# A helical minibinder against primosomal replication protein N

The starting design is a 91-residue helical minibinder that rests against strands and loops of primosomal replication protein N from Leeia.

Target: MQASNQVLLRGKVQERQALAYTPAGTPVSRFQIAHQSVQVEAGRQREVQCTIEAVALGPLATELDRLPGDVEHTFSGFLAAKSLRYPRPILHVTAVLNETSI

Starting design: GMSPEDRPIADEVRRALRAVATATREEISRFIDEAEALAKQLAREGQTESELYRFVINLIVMAEYHYDHPDDPEYVAIFRRGLERLLARFA

The two are predicted to dock like this:
Amino acid sequence: MQASNQVLLRGKVQERQALAYTPAGTPVSRFQIAHQSVQVEAGRQREVQCTIEAVALGPLATELDRLPGDVEHTFSGFLAAKSLRYPRPILHVTAVLNETSI
Amino acid sequence: GMSPEDRPIADEVRRALRAVATATREEISRFIDEAEALAKQLAREGQTESELYRFVINLIVMAEYHYDHPDDPEYVAIFRRGLERLLARFA
Repeated sequence: MQASNQVLLRGKVQERQALAYTPAGTPVSRFQIAHQSVQVEAGRQREVQCTIEAVALGPLATELDRLPGDVEHTFSGFLAAKSLRYPRPILHVTAVLNETSI
Repeated sequence: GMSPEDRPIADEVRRALRAVATATREEISRFIDEAEALAKQLAREGQTESELYRFVINLIVMAEYHYDHPDDPEYVAIFRRGLERLLARFA
């Protein structure tokens, strides 16, 4: 069994970069996910806002390049360092989930 | 095609890219920093739909990939083929 590394995050696509390609020709879509919600932490409700860098590879990248930016989507994926050069975590999106409202 | 005024910039970038294929991580990192600075300059000038801007963005993506695998001959070969495809597309 592999160690768990799963993120589910609802938000809007912001600051989308033009679709690009790796040296092997794999499509790459880079964007920001702007999230806002109310969460319970230590028994108290709090408002939460954050923006996280996200990346998608392959056919999903092409699909995400077309997502409307004015609508919230639920992104599923994992966290990893952006690169060895810049090791801050980003969200690697592996799916966009349907929640009856896209 | 690329405009005549952008061609000298693209030619210099092409030359630098081929040097990157044999570069150390430190050299690749400096190249990425320079490419990112150029992308920001082009964006400030309103050039985000230009062929040069799109070329530079894709270049950054490819260089970051190479940064992660600079000494692996298989990945270097993939990088060189991808670079030639990119350069042909924006020639």

The binder's helix 3 runs along target residues Ala20 to Pro23 and reaches the target's Arg30 and Leu84. Helix 2 surrounds the target's Arg85 with Ser29, Ile32, Asp33 and Glu36, while helix 4 meets target Pro23 and Ala24. Both chains have an arginine at position 85.

All structures and effects on binding here are computed predictions, with nothing measured. Each candidate carries substitutions in the binder and is compared with the parent sequence, the best design up to that point.

## The middle of helix 3

With p.Tyr65Phe, predicted affinity rises sharply. Phenylalanine packs against target Thr22 and Pro23 just as tyrosine does, so the contacts alone do not explain the gain. Possibly the hydroxyl pays for leaving water without finding a good hydrogen-bond partner. This candidate becomes the parent sequence.

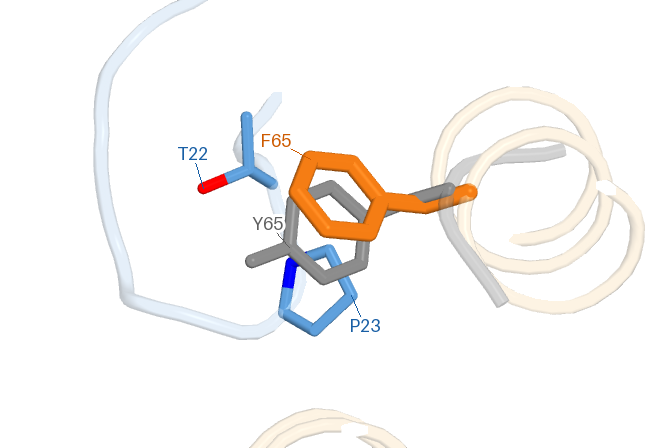
Binder p.Tyr65Phe beside target Thr22 and Pro23, with the old side chain gray, the new one orange and target residues blue. Throughout, dashed lines are the polar contacts of just the one model drawn; the text counts only contacts that most of the models share.

The substitution p.Leu59Ala is predicted to strengthen binding. Neither residue makes steady contact with the target, and binder Phe79 loses its packing on target Pro23. The benefit is presumably indirect, perhaps through how the helices settle together. Ala59 is carried forward.

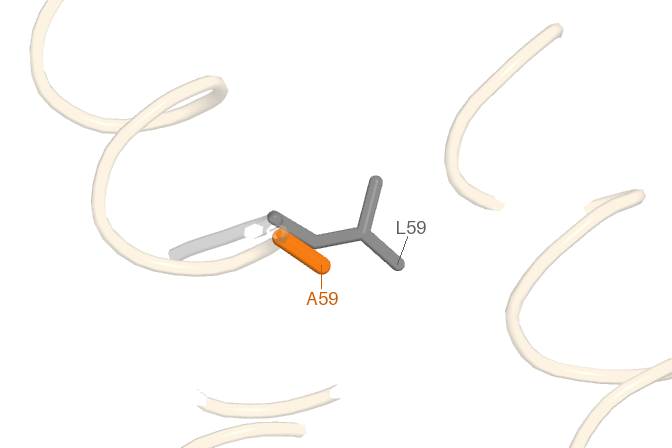
Binder p.Leu59Ala, with no target residue near enough to draw.

## Along the target's Leu84 loop and Ala20 strand

For p.Tyr67Ile, predicted affinity holds about steady. Tyrosine lies against target Leu84 and Arg85, whereas isoleucine has no lasting contact, and binder Asp68 also stops packing on Leu84. New packing by binder Val61 on target Thr22 and Val28, and by Phe65 on Val28, may compensate. The parent sequence keeps Tyr67.

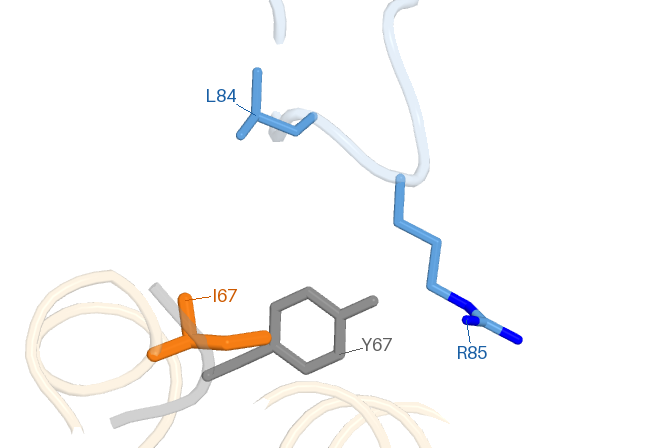
Binder p.Tyr67Ile with target Leu84 and Arg85.

The pair p.Tyr67Leu/p.Ile78Leu makes the modelled interaction weaker and is dropped. Leu78 preserves the packing on target Pro23 and Ala24, but Leu67 gives up tyrosine's contacts. Binder Ser29 and Ile32 also release target Arg85, and Asp68 stops packing on target Leu84. A looser hold on this loop may outweigh gains elsewhere, though neither substitution is tested alone.

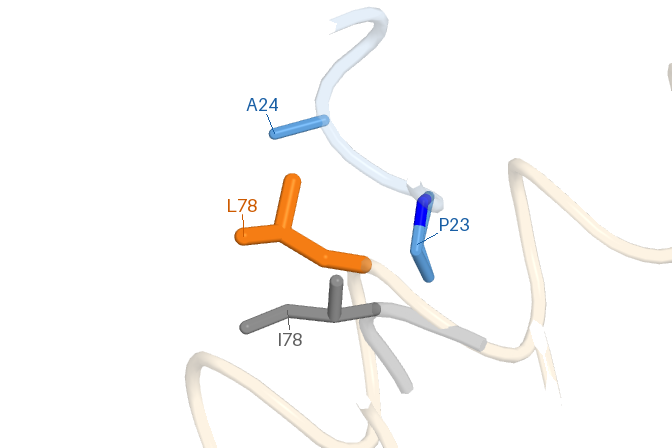
The binder's p.Ile78Leu substitution with target Pro23 and Ala24.

Introducing p.Tyr53Leu leaves the modelled interaction essentially unchanged. In the parent sequence, the ring packs on target Ala18, a contact leucine does not maintain. That patch seems to contribute little, and the substitution is not adopted.

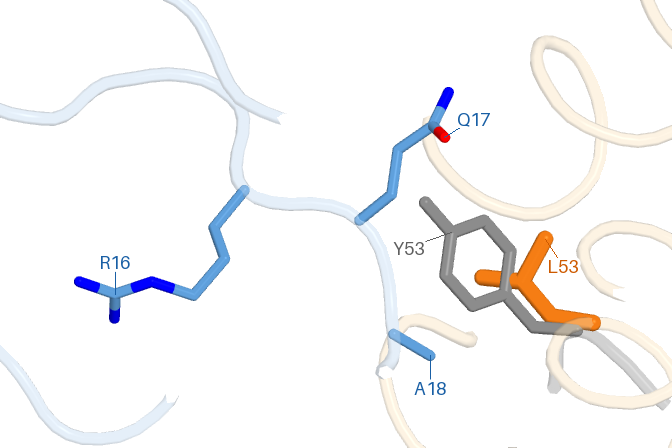
Binder p.Tyr53Leu near target Arg16, Gln17 and Ala18.

With p.Val61Ala, predicted affinity falls steeply. Valine packs on target Ala20, while alanine only grazes that residue and its neighbours. Farther along the helix, binder Tyr67 loses its packing on target Arg85, and Asp68 its packing on Leu84. Valine's branched side chain probably fills a space that seats the whole helix, and it stays.

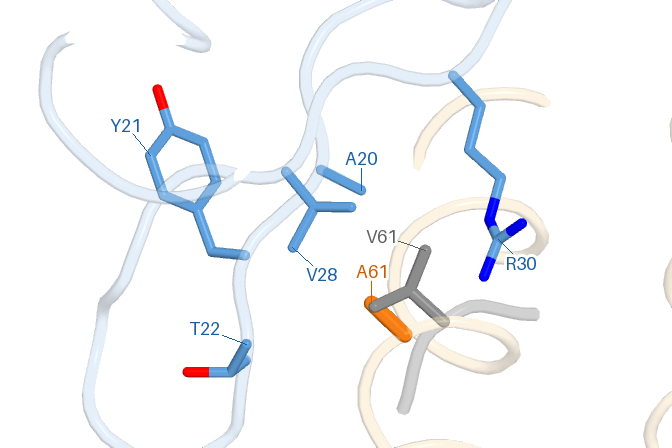
Binder p.Val61Ala amid target Ala20, Tyr21, Thr22, Val28 and Arg30.

The candidate p.Met62Leu/p.Tyr67Arg is predicted to weaken binding greatly. Leu62 still packs on target Pro23, but Arg67 merely brushes target Ser83 in place of tyrosine's packing on Leu84 and Arg85. Binder Ser29 and Ile32 again release target Arg85. A positive charge may sit poorly beside this basic loop, although the effect cannot be separated from that of Leu62. Both are discarded.

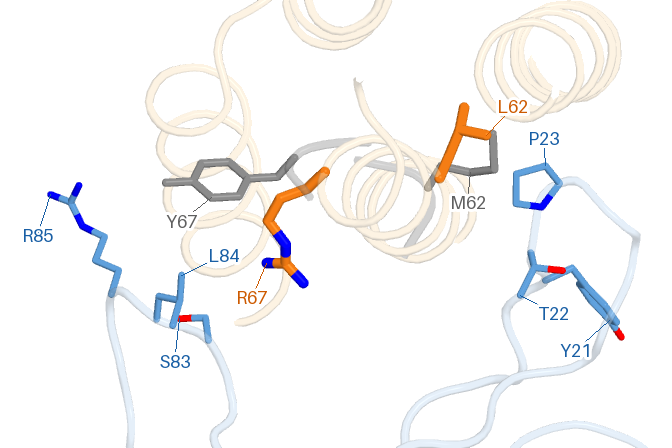
Binder p.Met62Leu/p.Tyr67Arg with target Tyr21 to Pro23 and Ser83 to Arg85.

## Around the target's Arg30 and Arg85

Under p.Glu36Tyr/p.Glu64Pro, the modelled interaction gets much weaker, and the pair is set aside. The glutamates' salt bridges, from position 36 to target Arg85 and from 64 to target Arg30, disappear. Tyr36 instead hydrogen-bonds to Arg30 and packs on target Lys82, while Pro64 makes no steady contact. Proline also lacks the backbone NH that a helix needs, so lost charge pairing and helix distortion could both contribute.

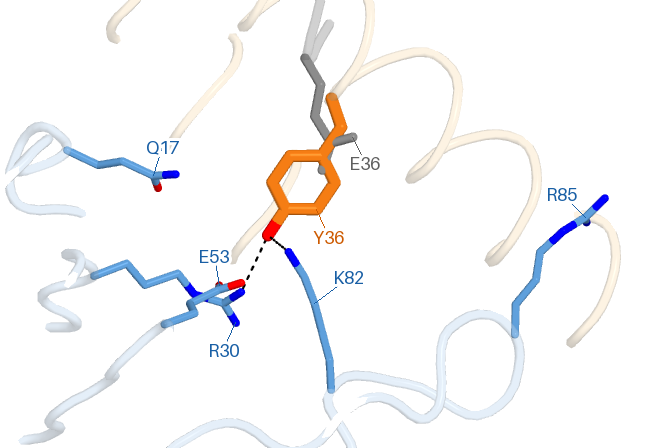
The binder's p.Glu36Tyr substitution among target Gln17, Arg30, Glu53, Lys82 and Arg85.

After p.Ser29Glu, predicted affinity is about the same. Serine's hydrogen bonds to target Arg85 give way to packing by glutamate, with no salt bridge despite the opposite charges. Binder Ile32 loses Arg85, while Val61 and Phe65 gain target Val28 and Phe79 regains target Pro23. These changes may roughly cancel, and Ser29 remains.

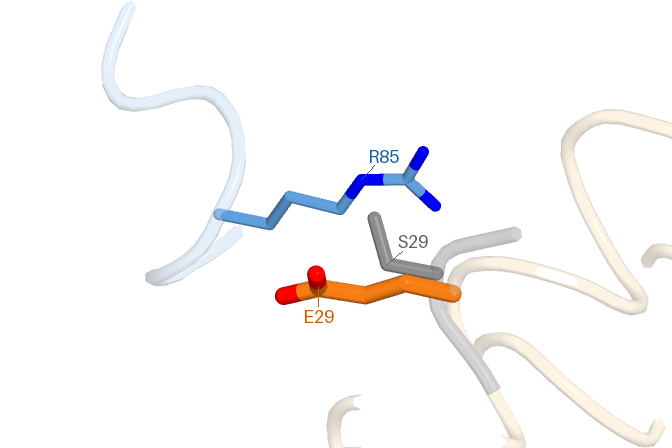
Binder p.Ser29Glu next to target Arg85.

Combining p.Tyr67Phe/p.Ile78Lys has no appreciable effect on predicted binding. Phe67 keeps the packing on target Leu84 and Arg85, suggesting that the ring suffices without its hydroxyl. Lys78 still packs on target Pro23 and Ala24, plausibly through the hydrocarbon stretch of its side chain. The parent sequence stands.

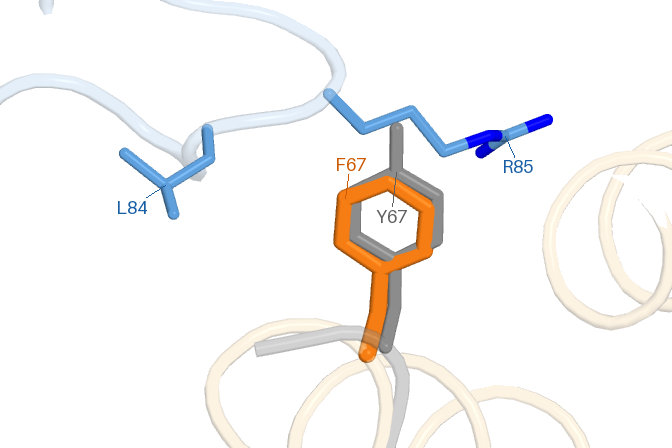
The binder's p.Tyr67Phe substitution against target Leu84 and Arg85.

## Helix 4 and the binder's loops

On the binder, p.Arg85Leu leaves predicted affinity roughly level. The arginine hydrogen-bonds to the backbone of target Pro23, whereas leucine makes no steady contact. The bond appears dispensable, perhaps because water can satisfy the same groups. The substitution is not kept.

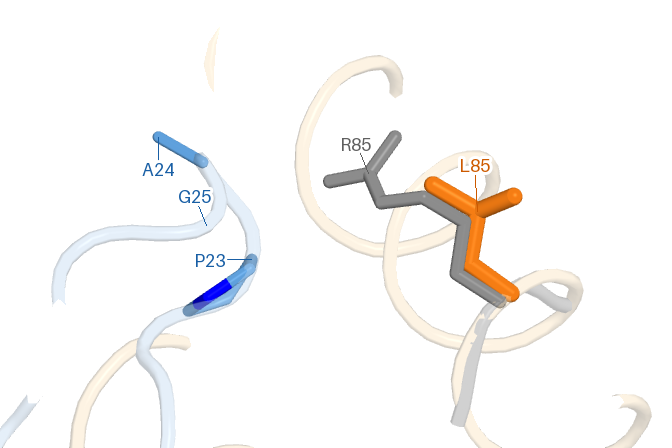
Binder p.Arg85Leu near target Pro23, Ala24 and Gly25.

With p.Pro70Met/p.Ala91Pro, the modelled interaction gets stronger. Position 70 lies in a loop and position 91 ends the chain, and neither has steady target contact before or after. Binder Asp68 gains packing on target Ser83, which could reflect a small adjustment at the end of helix 3. Neither substitution can be credited individually, and both enter the parent sequence.

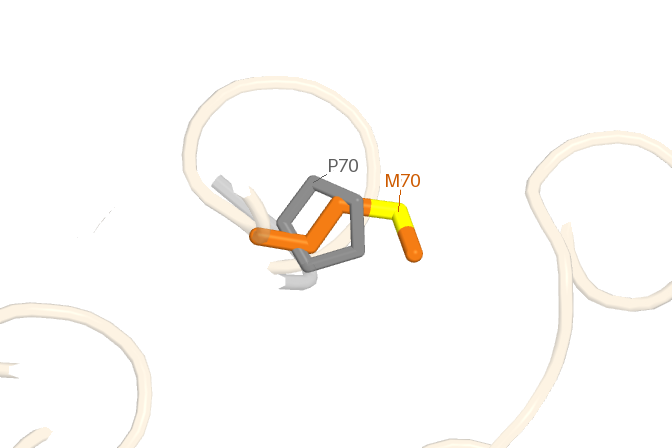
The binder's p.Pro70Met substitution, with no target residue within drawing range.

The pair p.Phe65Met/p.Arg89Lys is predicted to bind about as well as the parent sequence and is not adopted. Methionine takes over phenylalanine's packing on target Pro23, while Lys89 only skims target Tyr21, on which the arginine packs. Position 65 seems to need a sizeable nonpolar side chain, though not necessarily a ring.

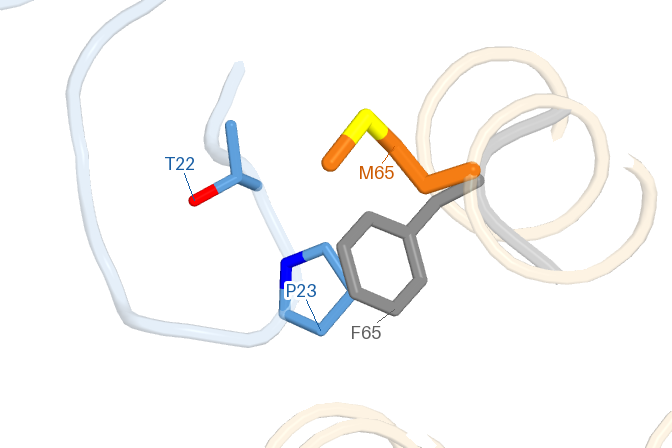
The binder's p.Phe65Met substitution beside target Thr22 and Pro23.

## The target-facing side of helix 3

For p.Tyr67Glu, predicted affinity falls, so tyrosine stays. Glutamate loses the packing on target Leu84 and Arg85 and forms no salt bridge in return. Binder Ser29 loses a hydrogen bond to target Arg85 and Ile32 its packing there, even as Glu36 pairs with target Lys82. The same losses accompany Leu67 and Arg67 but not Ile67 or Phe67, suggesting that this position helps hold the target's arginine against helix 2.

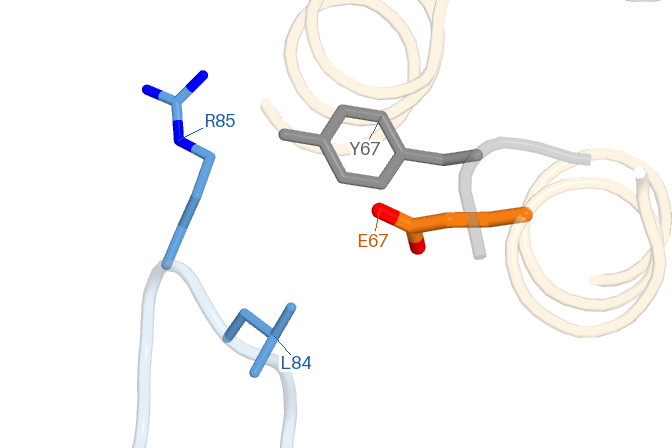
Binder p.Tyr67Glu with target Leu84 and Arg85.

The combination p.Glu64Arg/p.Phe65Tyr is predicted to weaken binding and is dropped. Arg64 replaces the salt bridge to target Arg30 with a like charge close to Arg30 and Lys82. Tyr65 still packs on target Pro23 but restores the hydroxyl whose removal helped earlier. Repulsion is plausible, yet the tyrosine could also account for the decline.

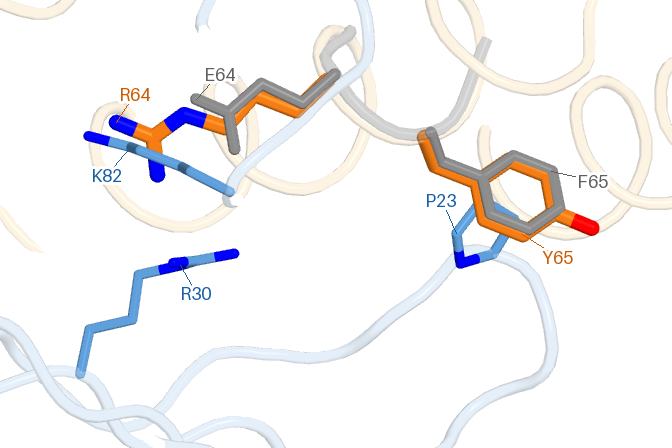
Binder p.Glu64Arg/p.Phe65Tyr with target Pro23, Arg30 and Lys82.

Predicted affinity rises with p.Ile57Val/p.Met62Ile. The smaller Val57 only lightly touches target Gln17, on which Ile57 packs, while Ile62 retains methionine's packing on target Pro23. No new packing explains the gain, though the less flexible isoleucine might give up less freedom on binding. The pair is carried forward together.

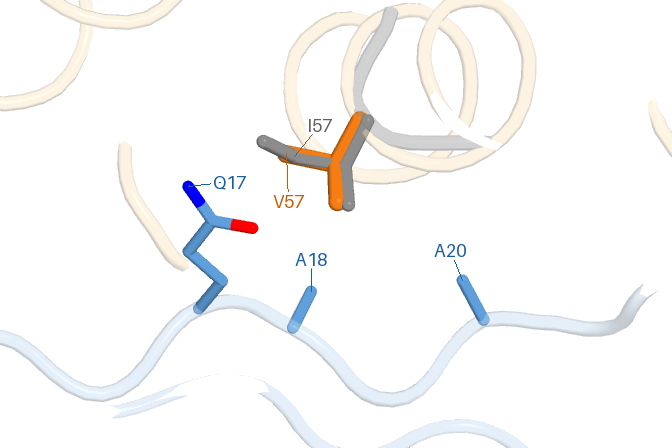
The binder's p.Ile57Val substitution near target Gln17, Ala18 and Ala20.

With p.Asp68Val, the modelled interaction gets far weaker. Aspartate packs on target Ser83 and Leu84 and hydrogen-bonds to the Leu84 backbone. Valine's side chain cannot form that bond and makes no steady contact, and binder Tyr67 also slips off Leu84. Aspartate probably anchors this end of the helix, and it is retained.

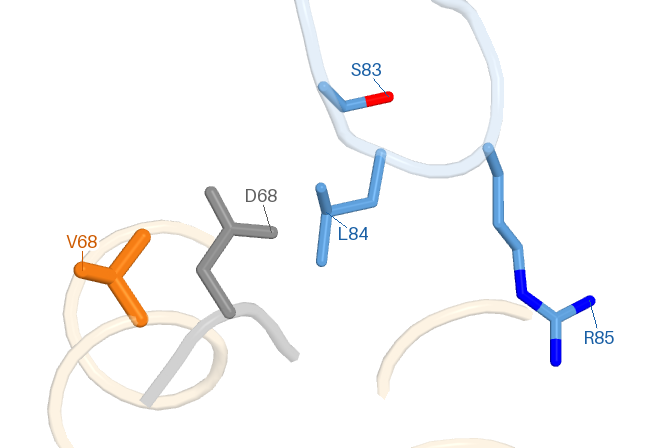
Binder p.Asp68Val with target Ser83, Leu84 and Arg85.

## The resulting complex

The best design carries p.Ile57Val/p.Leu59Ala/p.Met62Ile/p.Tyr65Phe/p.Pro70Met/p.Ala91Pro. Its predicted binding is much stronger than that of the starting design, and its interface is modelled with confidence.

Final design: GMSPEDRPIADEVRRALRAVATATREEISRFIDEAEALAKQLAREGQTESELYRFVVNAIVIAEFHYDHMDDPEYVAIFRRGLERLLARFP

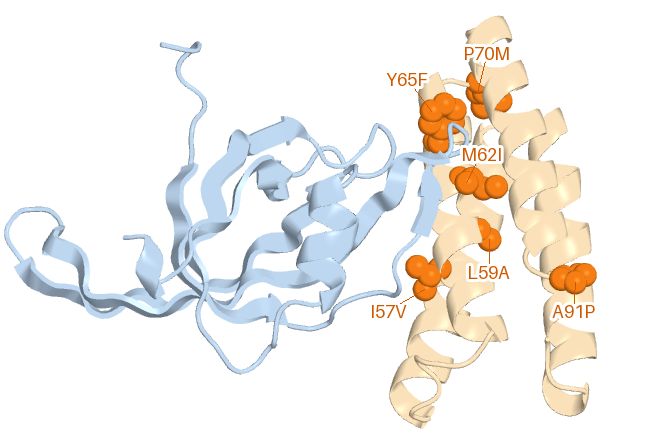
The whole final complex, with the target pale blue, the binder pale orange and side chains that differ from the start as orange spheres.

## What this target wants from a binder

The predictions favor a nonpolar face on helix 3 against target Ala20 to Pro23. Binder position 61 needs more bulk than alanine, and valine serves. Position 65 prefers phenylalanine to tyrosine and appears to accept methionine, while isoleucine suits position 62 alongside Val57. Binder Asn58, never varied, adds a hydrogen bond to the backbone of target Tyr21.

At the target's basic loop, the predictions favor Asp68 for its bond to the Leu84 backbone, and a ring at position 67, although isoleucine is tolerated. Acidic side chains at binder positions 33 and 36 pair with target Arg85, and Glu64 pairs with target Arg30. The evidence for these charges is less direct, since Asp33 is untested and the glutamates change only alongside other substitutions. Binder positions 29, 53, 78 and 85 look more permissive, and positions away from the target can still matter.

The modelled results argue against shrinking Val61, making position 68 hydrophobic or placing a charge at 67. Proline or arginine at 64 is also best avoided, as each appears only in a candidate with lower predicted affinity.